Designing a minibinder against bacterial peptide deformylase

Target, bacterial peptide deformylase: MAILPIYTYGAEVLKKTAKPVKAVSDELRELIDDMFETMYQANGIGLAAPQVGVSLRLLVADISMIEEYAETAPMVIINPQILSTRGEATMEEGCLSIPGVRETVTRPKLITLKYRDENFEEHIEEIDGLMSRVIQHELDHLNGELFVEKLDSKTRRDLKEELEAIKRGDVEAEYELAEK

Starting binder: MRRRRRREPSPAEEERYIRILRRLRRQERELLELLAAPGLSRRERSYLSRRLFRVYARQRIIEAILNGEEVEFDF

Predicted structure:
């Protein structure tokens, strides 16, 4: 298992549409383990493969570090597709790839998600609550999208200098960041 | 650095978190013993390691709460 460096705002890998996973090889299983270790070390509750420099449609999520959710299981989500959505929720988000930036975002409350698990078995599930929010955030990374793009224009203007500093590499975090 | 707000747990909350932390420390010891065993397959090692790192993360979070820190999670 290894801690992987996290790619930050401005990195090309974060702007790409990630490629589908075709099969679960031993190398993919190792990446999944490394992604979990990286996420836990960074106090993250989600992580997408592009954030660790790998342009694959793979994300991991675990909200059980939050005591209210301690009984939830971690998820490995491969080739996800949101089939439908219902409702709205507004919630504060932060991103390991945009250190120090937290803002509220409105997204669907409930999603119907088609995905493959780490055994490459297909599931269609309704997901709500905090896990729904985390998965939607990570799925955006697979499409080259960042949560700051959902903010209103005033908030984006207020963040402009901070985002440009991150893009230049003028940023620090308590976890390893990829070199620019 | 982001500004942190202090929130001290109540005595009842503190007692609950201490019990959770003791359980997590026991889980840590058990996982370390299992990981030290000879003959683990790659998949067995992977499974145990994920659980161990989750336990470490939960311990750090509980310790921060007991120290009166607000904990924020990134997506």
């Amino acid at each position: 298992m290894a801690i992987l460096p996290i790619y930050t705002y401005g990195a090309e890998v974060l702007k790409k549409t990630a490629k589908p996973v075709k099969a679960v090889s031993d190398e993919l299983r190792e990446l999944i383990d490394d992604m979990f270790e990286t996420m836990y070390q960074a106090n993250g509750i989600g992580l997408a493969a592009p954030q660790v420099g790998v342009s694959l449609r793979l994300l991991v999520a675990d909200i059980s570090m939050i005591e209210e959710y301690a009984e939830t299981a971690p998820m490995v989500i491969i080739n996800p597709q949101i089939l439908s959505t219902r409702g709205e929720a507004t919630m504060e988000e932060g991103c390991l790839s945009i250190p120090g930036v937290r803002e509220t975002v409105t997204r669907p409350k409930l999603i119907t998600l088609k995905y493959r698990d780490e055994n490459f078995e297909e599931h269609i599930e309704e997901i709500d609550g905090l896990m729904s929010r985390v998965i939607q955030h990570e799925l955006d990374h697979l499409n080259g999208e960042l949560f700051v793009e959902k903010l209103d224009s005033k908030t984006r203007r207020d963040l402009k200098e901070e985002l440009e500093a991150i893009k230049r590499g003028d940023v620090e975090a308590e976890y390893e960041l990829a070199e620019k | 650095m982001r500004r942190r707000r202090r929130r001290e747990p109540s005595p009842a909350e503190e007692e609950r978190y201490i019990r959770i932390l003791r359980r997590l420390r026991r889980q840590e010891r058990e996982l370390l013993e299992l990981l030290a065993a000879p003959g683990l397959s790659r998949r067995e090692r992977s499974y145990l390691s994920r659980r161990l790192f989750r336990v470490y993360a939960r311990q750090r979070i509980i310790e921060a709460i007991l120290n009166g820190e607000e904990v924020e999670f990134d997506f």

Every structure and binding effect described here is computed rather than measured.

Trial 1. What does F53D/E72Q/F73A do to the starting binder?

Prediction: Computed binding drops sharply, and the starting design remains the running best. Originally, binder F53 lies against target M1, E37 and Y40, binder F73 against target I45, M65 and I66, and binder E72 pairs with target R102. The mutant cannot be placed reliably on the target. Losing two aromatic anchors is a plausible cause.

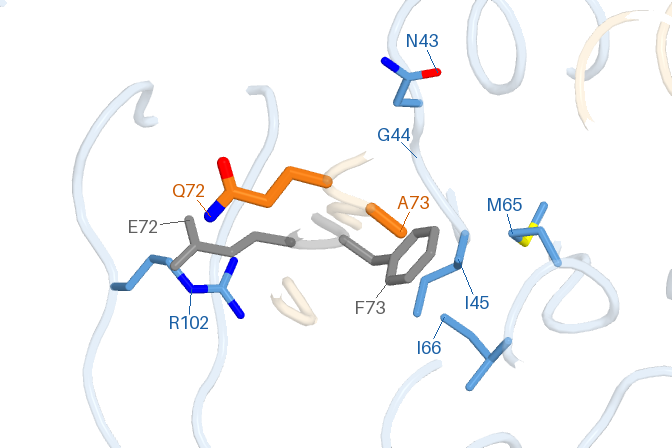
F73A and E72Q near target I45, M65, I66 and R102, with old side chains gray, new ones orange and target residues blue. Dashes in these pictures mark polar contacts in a single prediction; the text counts only contacts that most of the models share.

Trial 2. How does E8P/I61V/E72L compare with the starting design?

Prediction: Predicted binding is stronger, making this the running best. Binder L72 gives up the salt bridge to target R102 but still rests against it, and no longer puts a negative charge near target E92. Relief of that repulsion may explain the gain. Binder position 8 has no lasting contact either way, and V61 mostly withdraws from target M65.

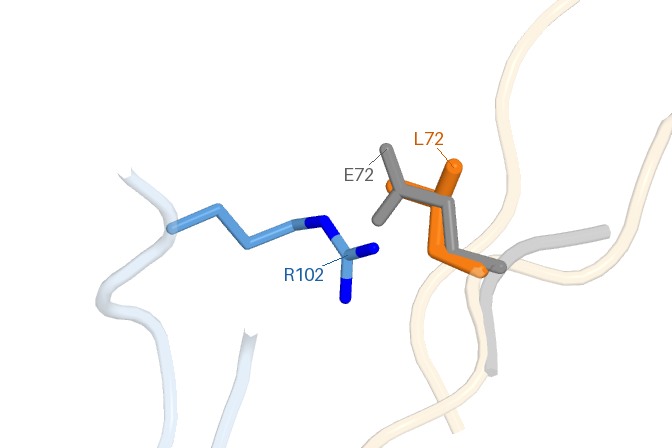
E72L beside target R102.

Trial 3. What follows from Y17K/R42K/R54Q?

Prediction: Predicted affinity is about the same, so the mutations are not kept. Binder K17 and K42 form salt bridges with target E67 and E30, respectively. In helix 2, Q54 stays against target Y40 and trades a salt bridge with target D62 for a hydrogen bond. These exchanges may be minor or may cancel.

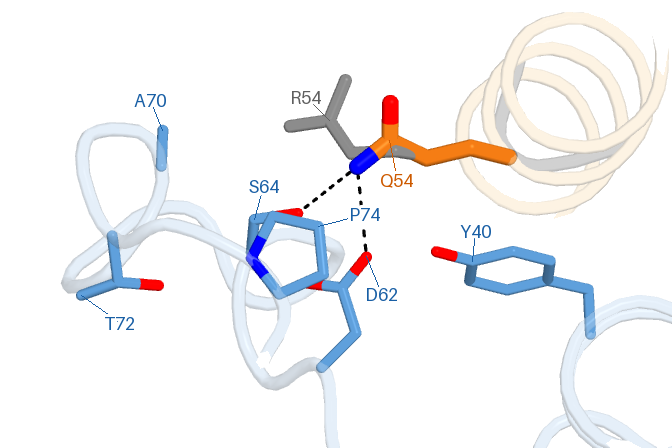
R54Q among target Y40, D62 and S64.

Trial 4. Does R2L/V71H/L72N change the ranking?

Prediction: The design ranks far worse and is dropped. The binder shifts, its L2 settling against target E172, A173 and E174, while its R50 loses a salt bridge to target D33. Binder N72 only grazes target R102, suggesting that a small polar group replaces leucine poorly. Binder position 71 remains marginal.

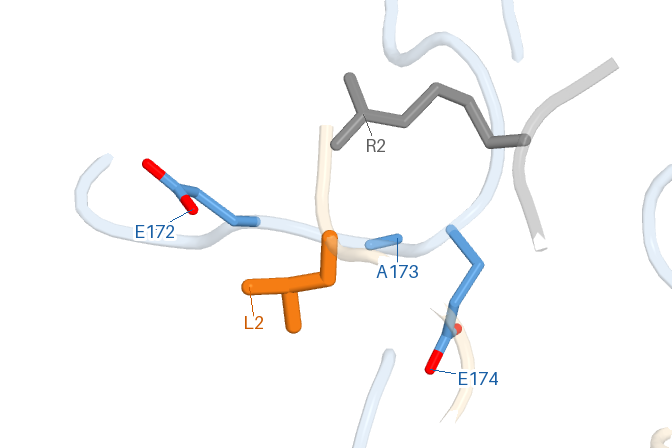
R2L near target E172, A173 and E174, with the old binder overlaid on the new pose.

Trial 5. What is the effect of R43E/A57G/D74E/F75Y?

Prediction: Predicted affinity falls, and the running best stands. The pose moves, although binder E74 and Y75 preserve most of the tail's contacts. Binder G57 lacks the methyl group that met target Y40, and glycine may also loosen helix 2. R43E removes a positive charge near target R29, but any benefit appears outweighed.

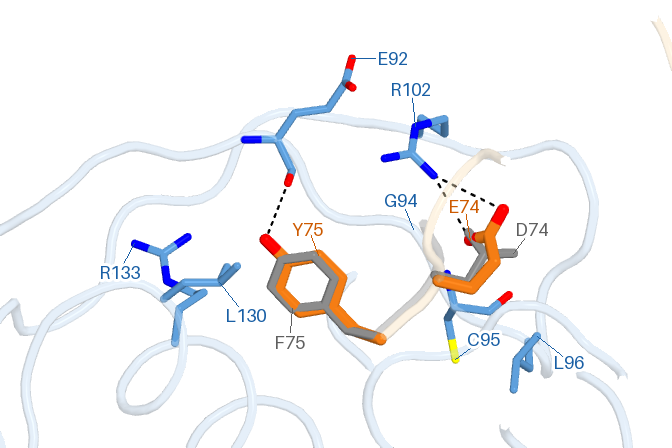
F75Y and D74E near target E92, G94, L96 and R102.

Trial 6. How does A37R/E69Y/F75Y fare?

Prediction: Computed binding goes up, and all three mutations enter the running best. Binder Y75 occupies the phenylalanine's pocket among target I45, E93, R133, V134 and H137, keeping the backbone hydrogen bond to target G94 and adding one to L96. Binder positions 37 and 69 make no persistent contact, so tyrosine is the likeliest contributor, though it is not tested alone.

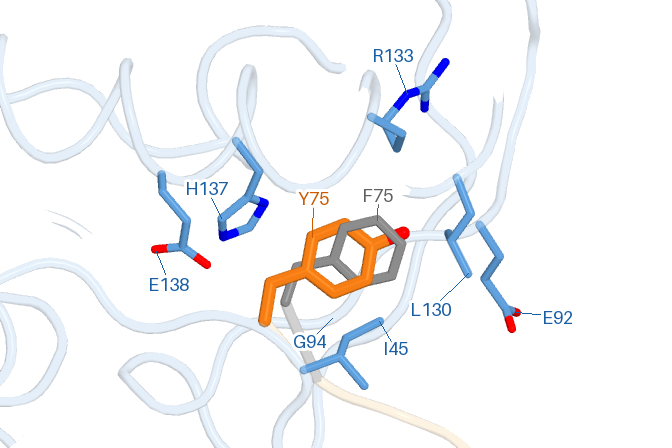
F75Y among target I45, G94, R133 and H137.

Trial 7. What happens with F53M/A57G/R58K?

Prediction: Predicted binding is much weaker, so none is retained. Binder M53 keeps target M1 but loses E37 and Y40, and binder G57 also recedes from Y40. In the shifted pose, binder K58 pairs with target D62 instead of E67. Helix 2 probably needs broader packing than methionine and glycine supply.

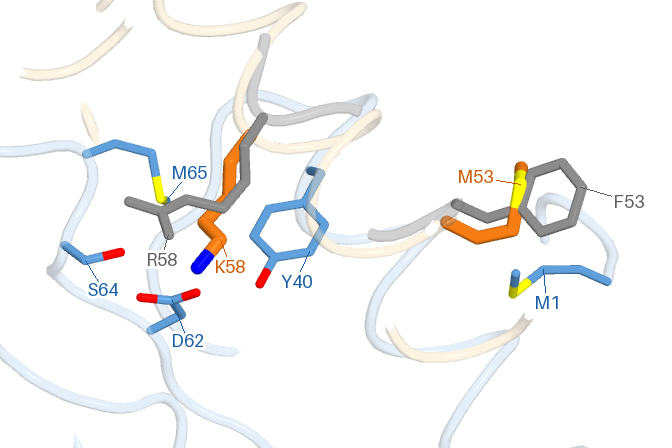
R58K and F53M near target M1, Y40, D62 and M65, with the old binder overlaid on the new pose.

Trial 8. Where does I20V/S49G/F53W/R54Y rank?

Prediction: It ranks worse than the running best and is set aside. Binder W53 reaches target I3, E37, Y40 and Q41, and binder Y54 adds contact with target M65. However, the binder's smaller V20 and G49 let go of target E67 and M1, respectively. Those losses, or another helical glycine, may outweigh the added aromatic surface.

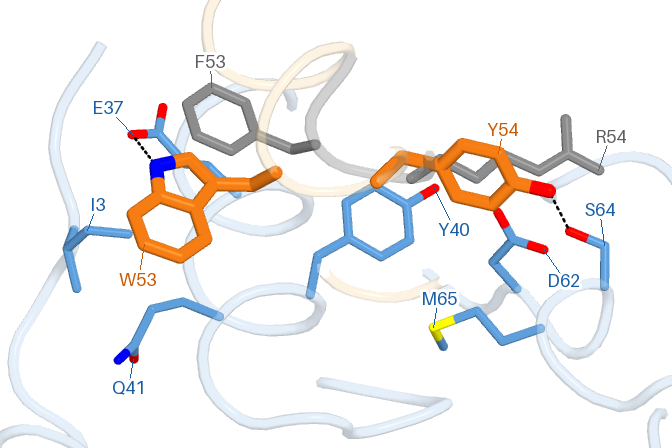
F53W and R54Y near target I3, E37, Y40 and M65.

Trial 9. How does the binder respond to R60L/L72F/F73M?

Prediction: Computed binding goes down, leaving the running best in place. Binder F72 and M73 retain their predecessors' partners. Binder L60, however, cannot reproduce arginine's hydrogen bonds to target N43 and the backbone of target Y40. That loss is a reasonable suspect, although the tail mutations may contribute.

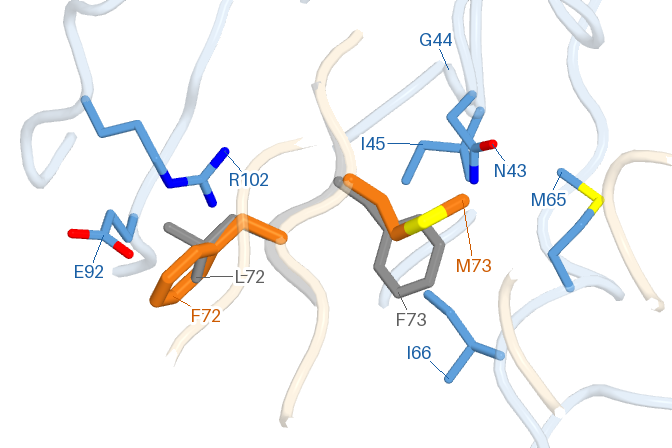
F73M and L72F near target I45, M65, I66 and R102.

Trial 10. What comes of E14R/F53W/A57F/R58L?

Prediction: The ranking hardly moves, and the running best is unchanged. Binder F57 spreads across target Y40, N43, G44 and M65, and binder W53 hydrogen-bonds to target E37. Binder L58 keeps target M65 but forfeits the E67 salt bridge, while binder R14 stays off the interface. Larger rings seem to fit here without a net benefit.

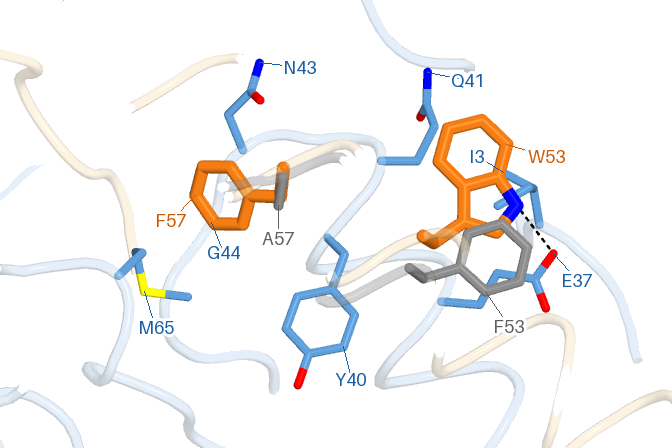
F53W and A57F near target E37, Y40, N43 and M65.

Trial 11. Which way does R42P/R54D/L72F take the design?

Prediction: Predicted binding weakens, and the set is discarded. Binder D54 still meets target Y40 but puts a carboxylate near target D62, where repulsion is likely. Binder P42 loses the salt bridge to target D26. Binder F72 lies against target R102 as leucine does, so the charge changes offer the clearer explanation.

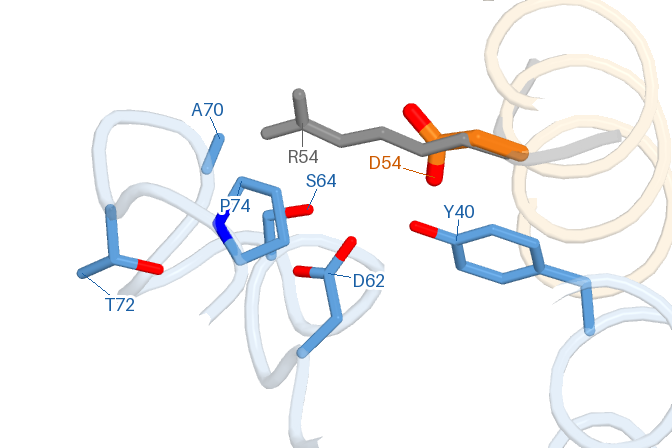
R54D beside target Y40, D62 and S64.

Trial 12. What does R58K/L72Q/D74S do?

Prediction: Predicted affinity falls steeply, and the running best holds. Binder S74 loses packing with target G94 and C95 and the salt bridge to target R102, which binder Q72 scarcely reaches. Binder K58 again switches to target D62 as the pose shifts. Either a looser tail or a redirected helix could be responsible.

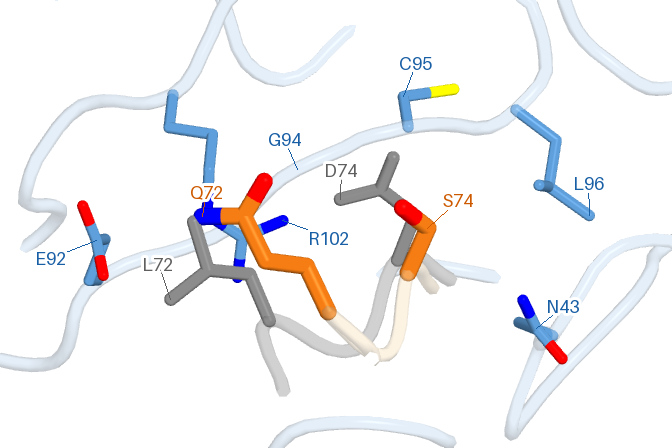
D74S and L72Q near target G94, C95, L96 and R102.

Trial 13. How does R50L/R60K/D74H compare with the running best?

Prediction: Computed binding stays roughly level, and nothing is carried forward. Binder H74 lacks the salt bridge to target R102 but retains target C95, L96 and the backbone bond to I45, suggesting that its charge is dispensable. Binder K60 still hydrogen-bonds to target N43. Binder L50 replaces salt bridges to target D33 and E118 with wider packing around target F36.

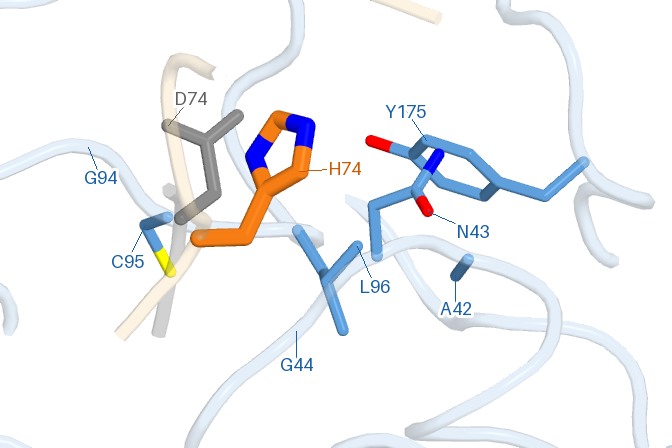
D74H near target N43, G94, C95 and L96.

Trial 14. What is the result of R2E/R43M/R60L?

Prediction: This variant ranks worse and is not adopted. Binder E2 gains a salt bridge to target R102, and binder M43 removes a like charge near target R29, both seemingly helpful. Yet binder L60 again loses the hydrogen bonds to target Y40 and N43. Since lysine is tolerated there, a hydrogen-bond donor appears to matter.

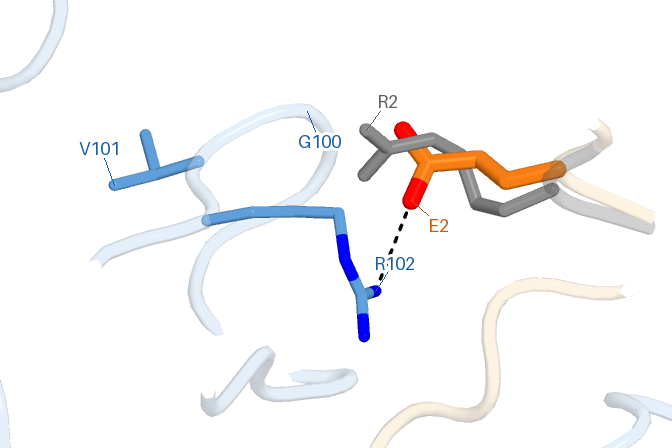
R2E beside target G100, V101 and R102.

Trial 15. Does F53W/R54K/Y75M alter predicted affinity?

Prediction: It is essentially unchanged, as is the running best. Binder M75 contacts the same pocket walls as tyrosine, keeping the backbone bond to target G94 but not L96. Binder K54 pairs with target D62, and binder W53 covers target E37 and Y40. The pocket apparently accepts a flexible hydrophobic side chain too.

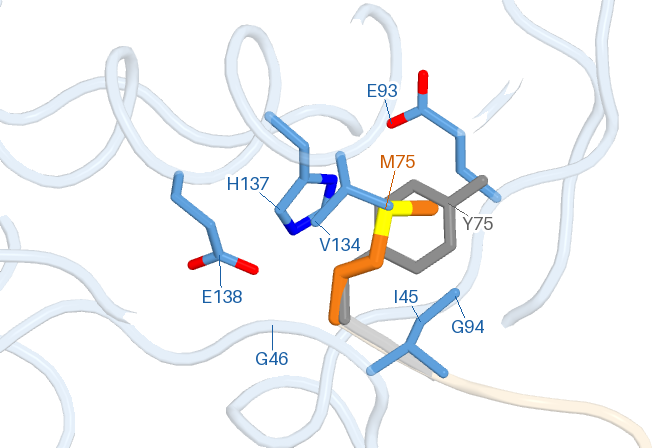
Y75M among target I45, E93, V134 and H137.

Trial 16. What happens with S49L/F53W/V55T/R58L?

Prediction: Predicted affinity rises, and this becomes the running best. Binder L49 rests on target M1, as serine does. Binder W53 now spans target M1, D33, F36, E37 and Y40, instead of reaching toward I3 and Q41 as in earlier trials, perhaps guided by the nearby leucine. Binder L58 keeps target M65, while binder R16 and Y17 take over target E67. Binder T55 has no stable contact. No single mutation can be credited.

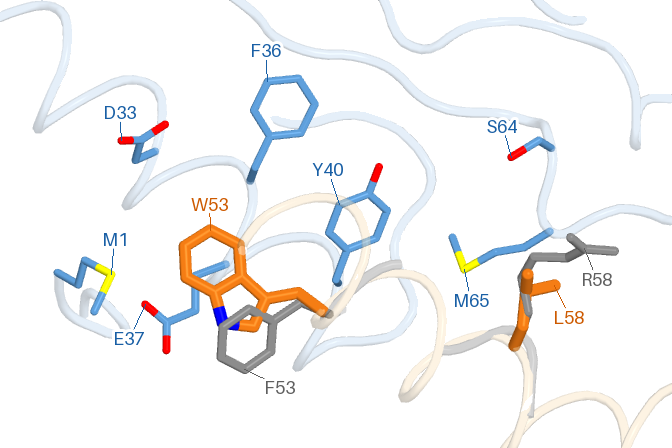
F53W and R58L near target M1, F36, Y40 and M65.

The overall best combines the mutations of trials 2, 6 and 16. It ranks far better than the start, and its interface is predicted with confidence.

Final binder: MRRRRRRPPSPAEEERYIRILRRLRRQERELLELLARPGLSRRERSYLLRRLWRTYALQRVIEAILNGYEVLFDY

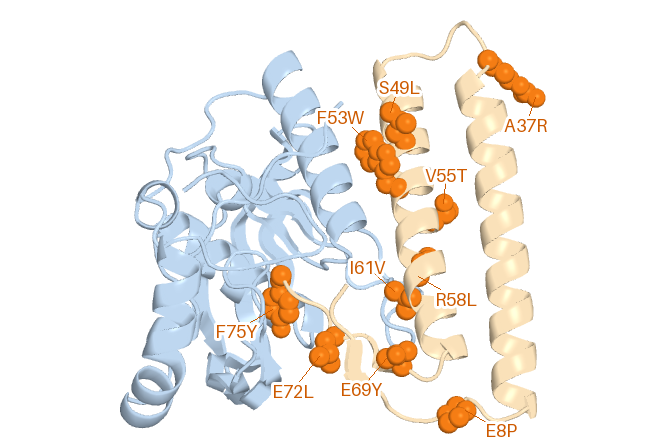
The final complex, with the target pale blue, the binder pale orange and side chains that differ from the start as orange spheres.

The predictions favor a binder that holds this target with both its C-terminal tail and helix 2, though each preference is inferred from combined mutations. In the tail, they favor leucine at 72 against target R102, phenylalanine at 73 against target I45, M65 and I66, and aspartate or histidine at 74 beside target C95. Binder position 75 suits a large, mostly hydrophobic side chain such as tyrosine or methionine, with its backbone bonded to target G94.

Along helix 2, they favor an aromatic ring at 53 over target E37 and Y40, particularly tryptophan accompanied by binder L49 and L58. Binder position 54 suits a positive or amide side chain near target D62, position 57 at least a methyl group against target Y40, and position 60 a donor for target N43. The binder features to avoid are those of the lower-ranked designs: glycine in helix 2, aspartate at 54, loss of the ring at 53, lysine at 58, leucine at 60, and asparagine or glutamine at 72.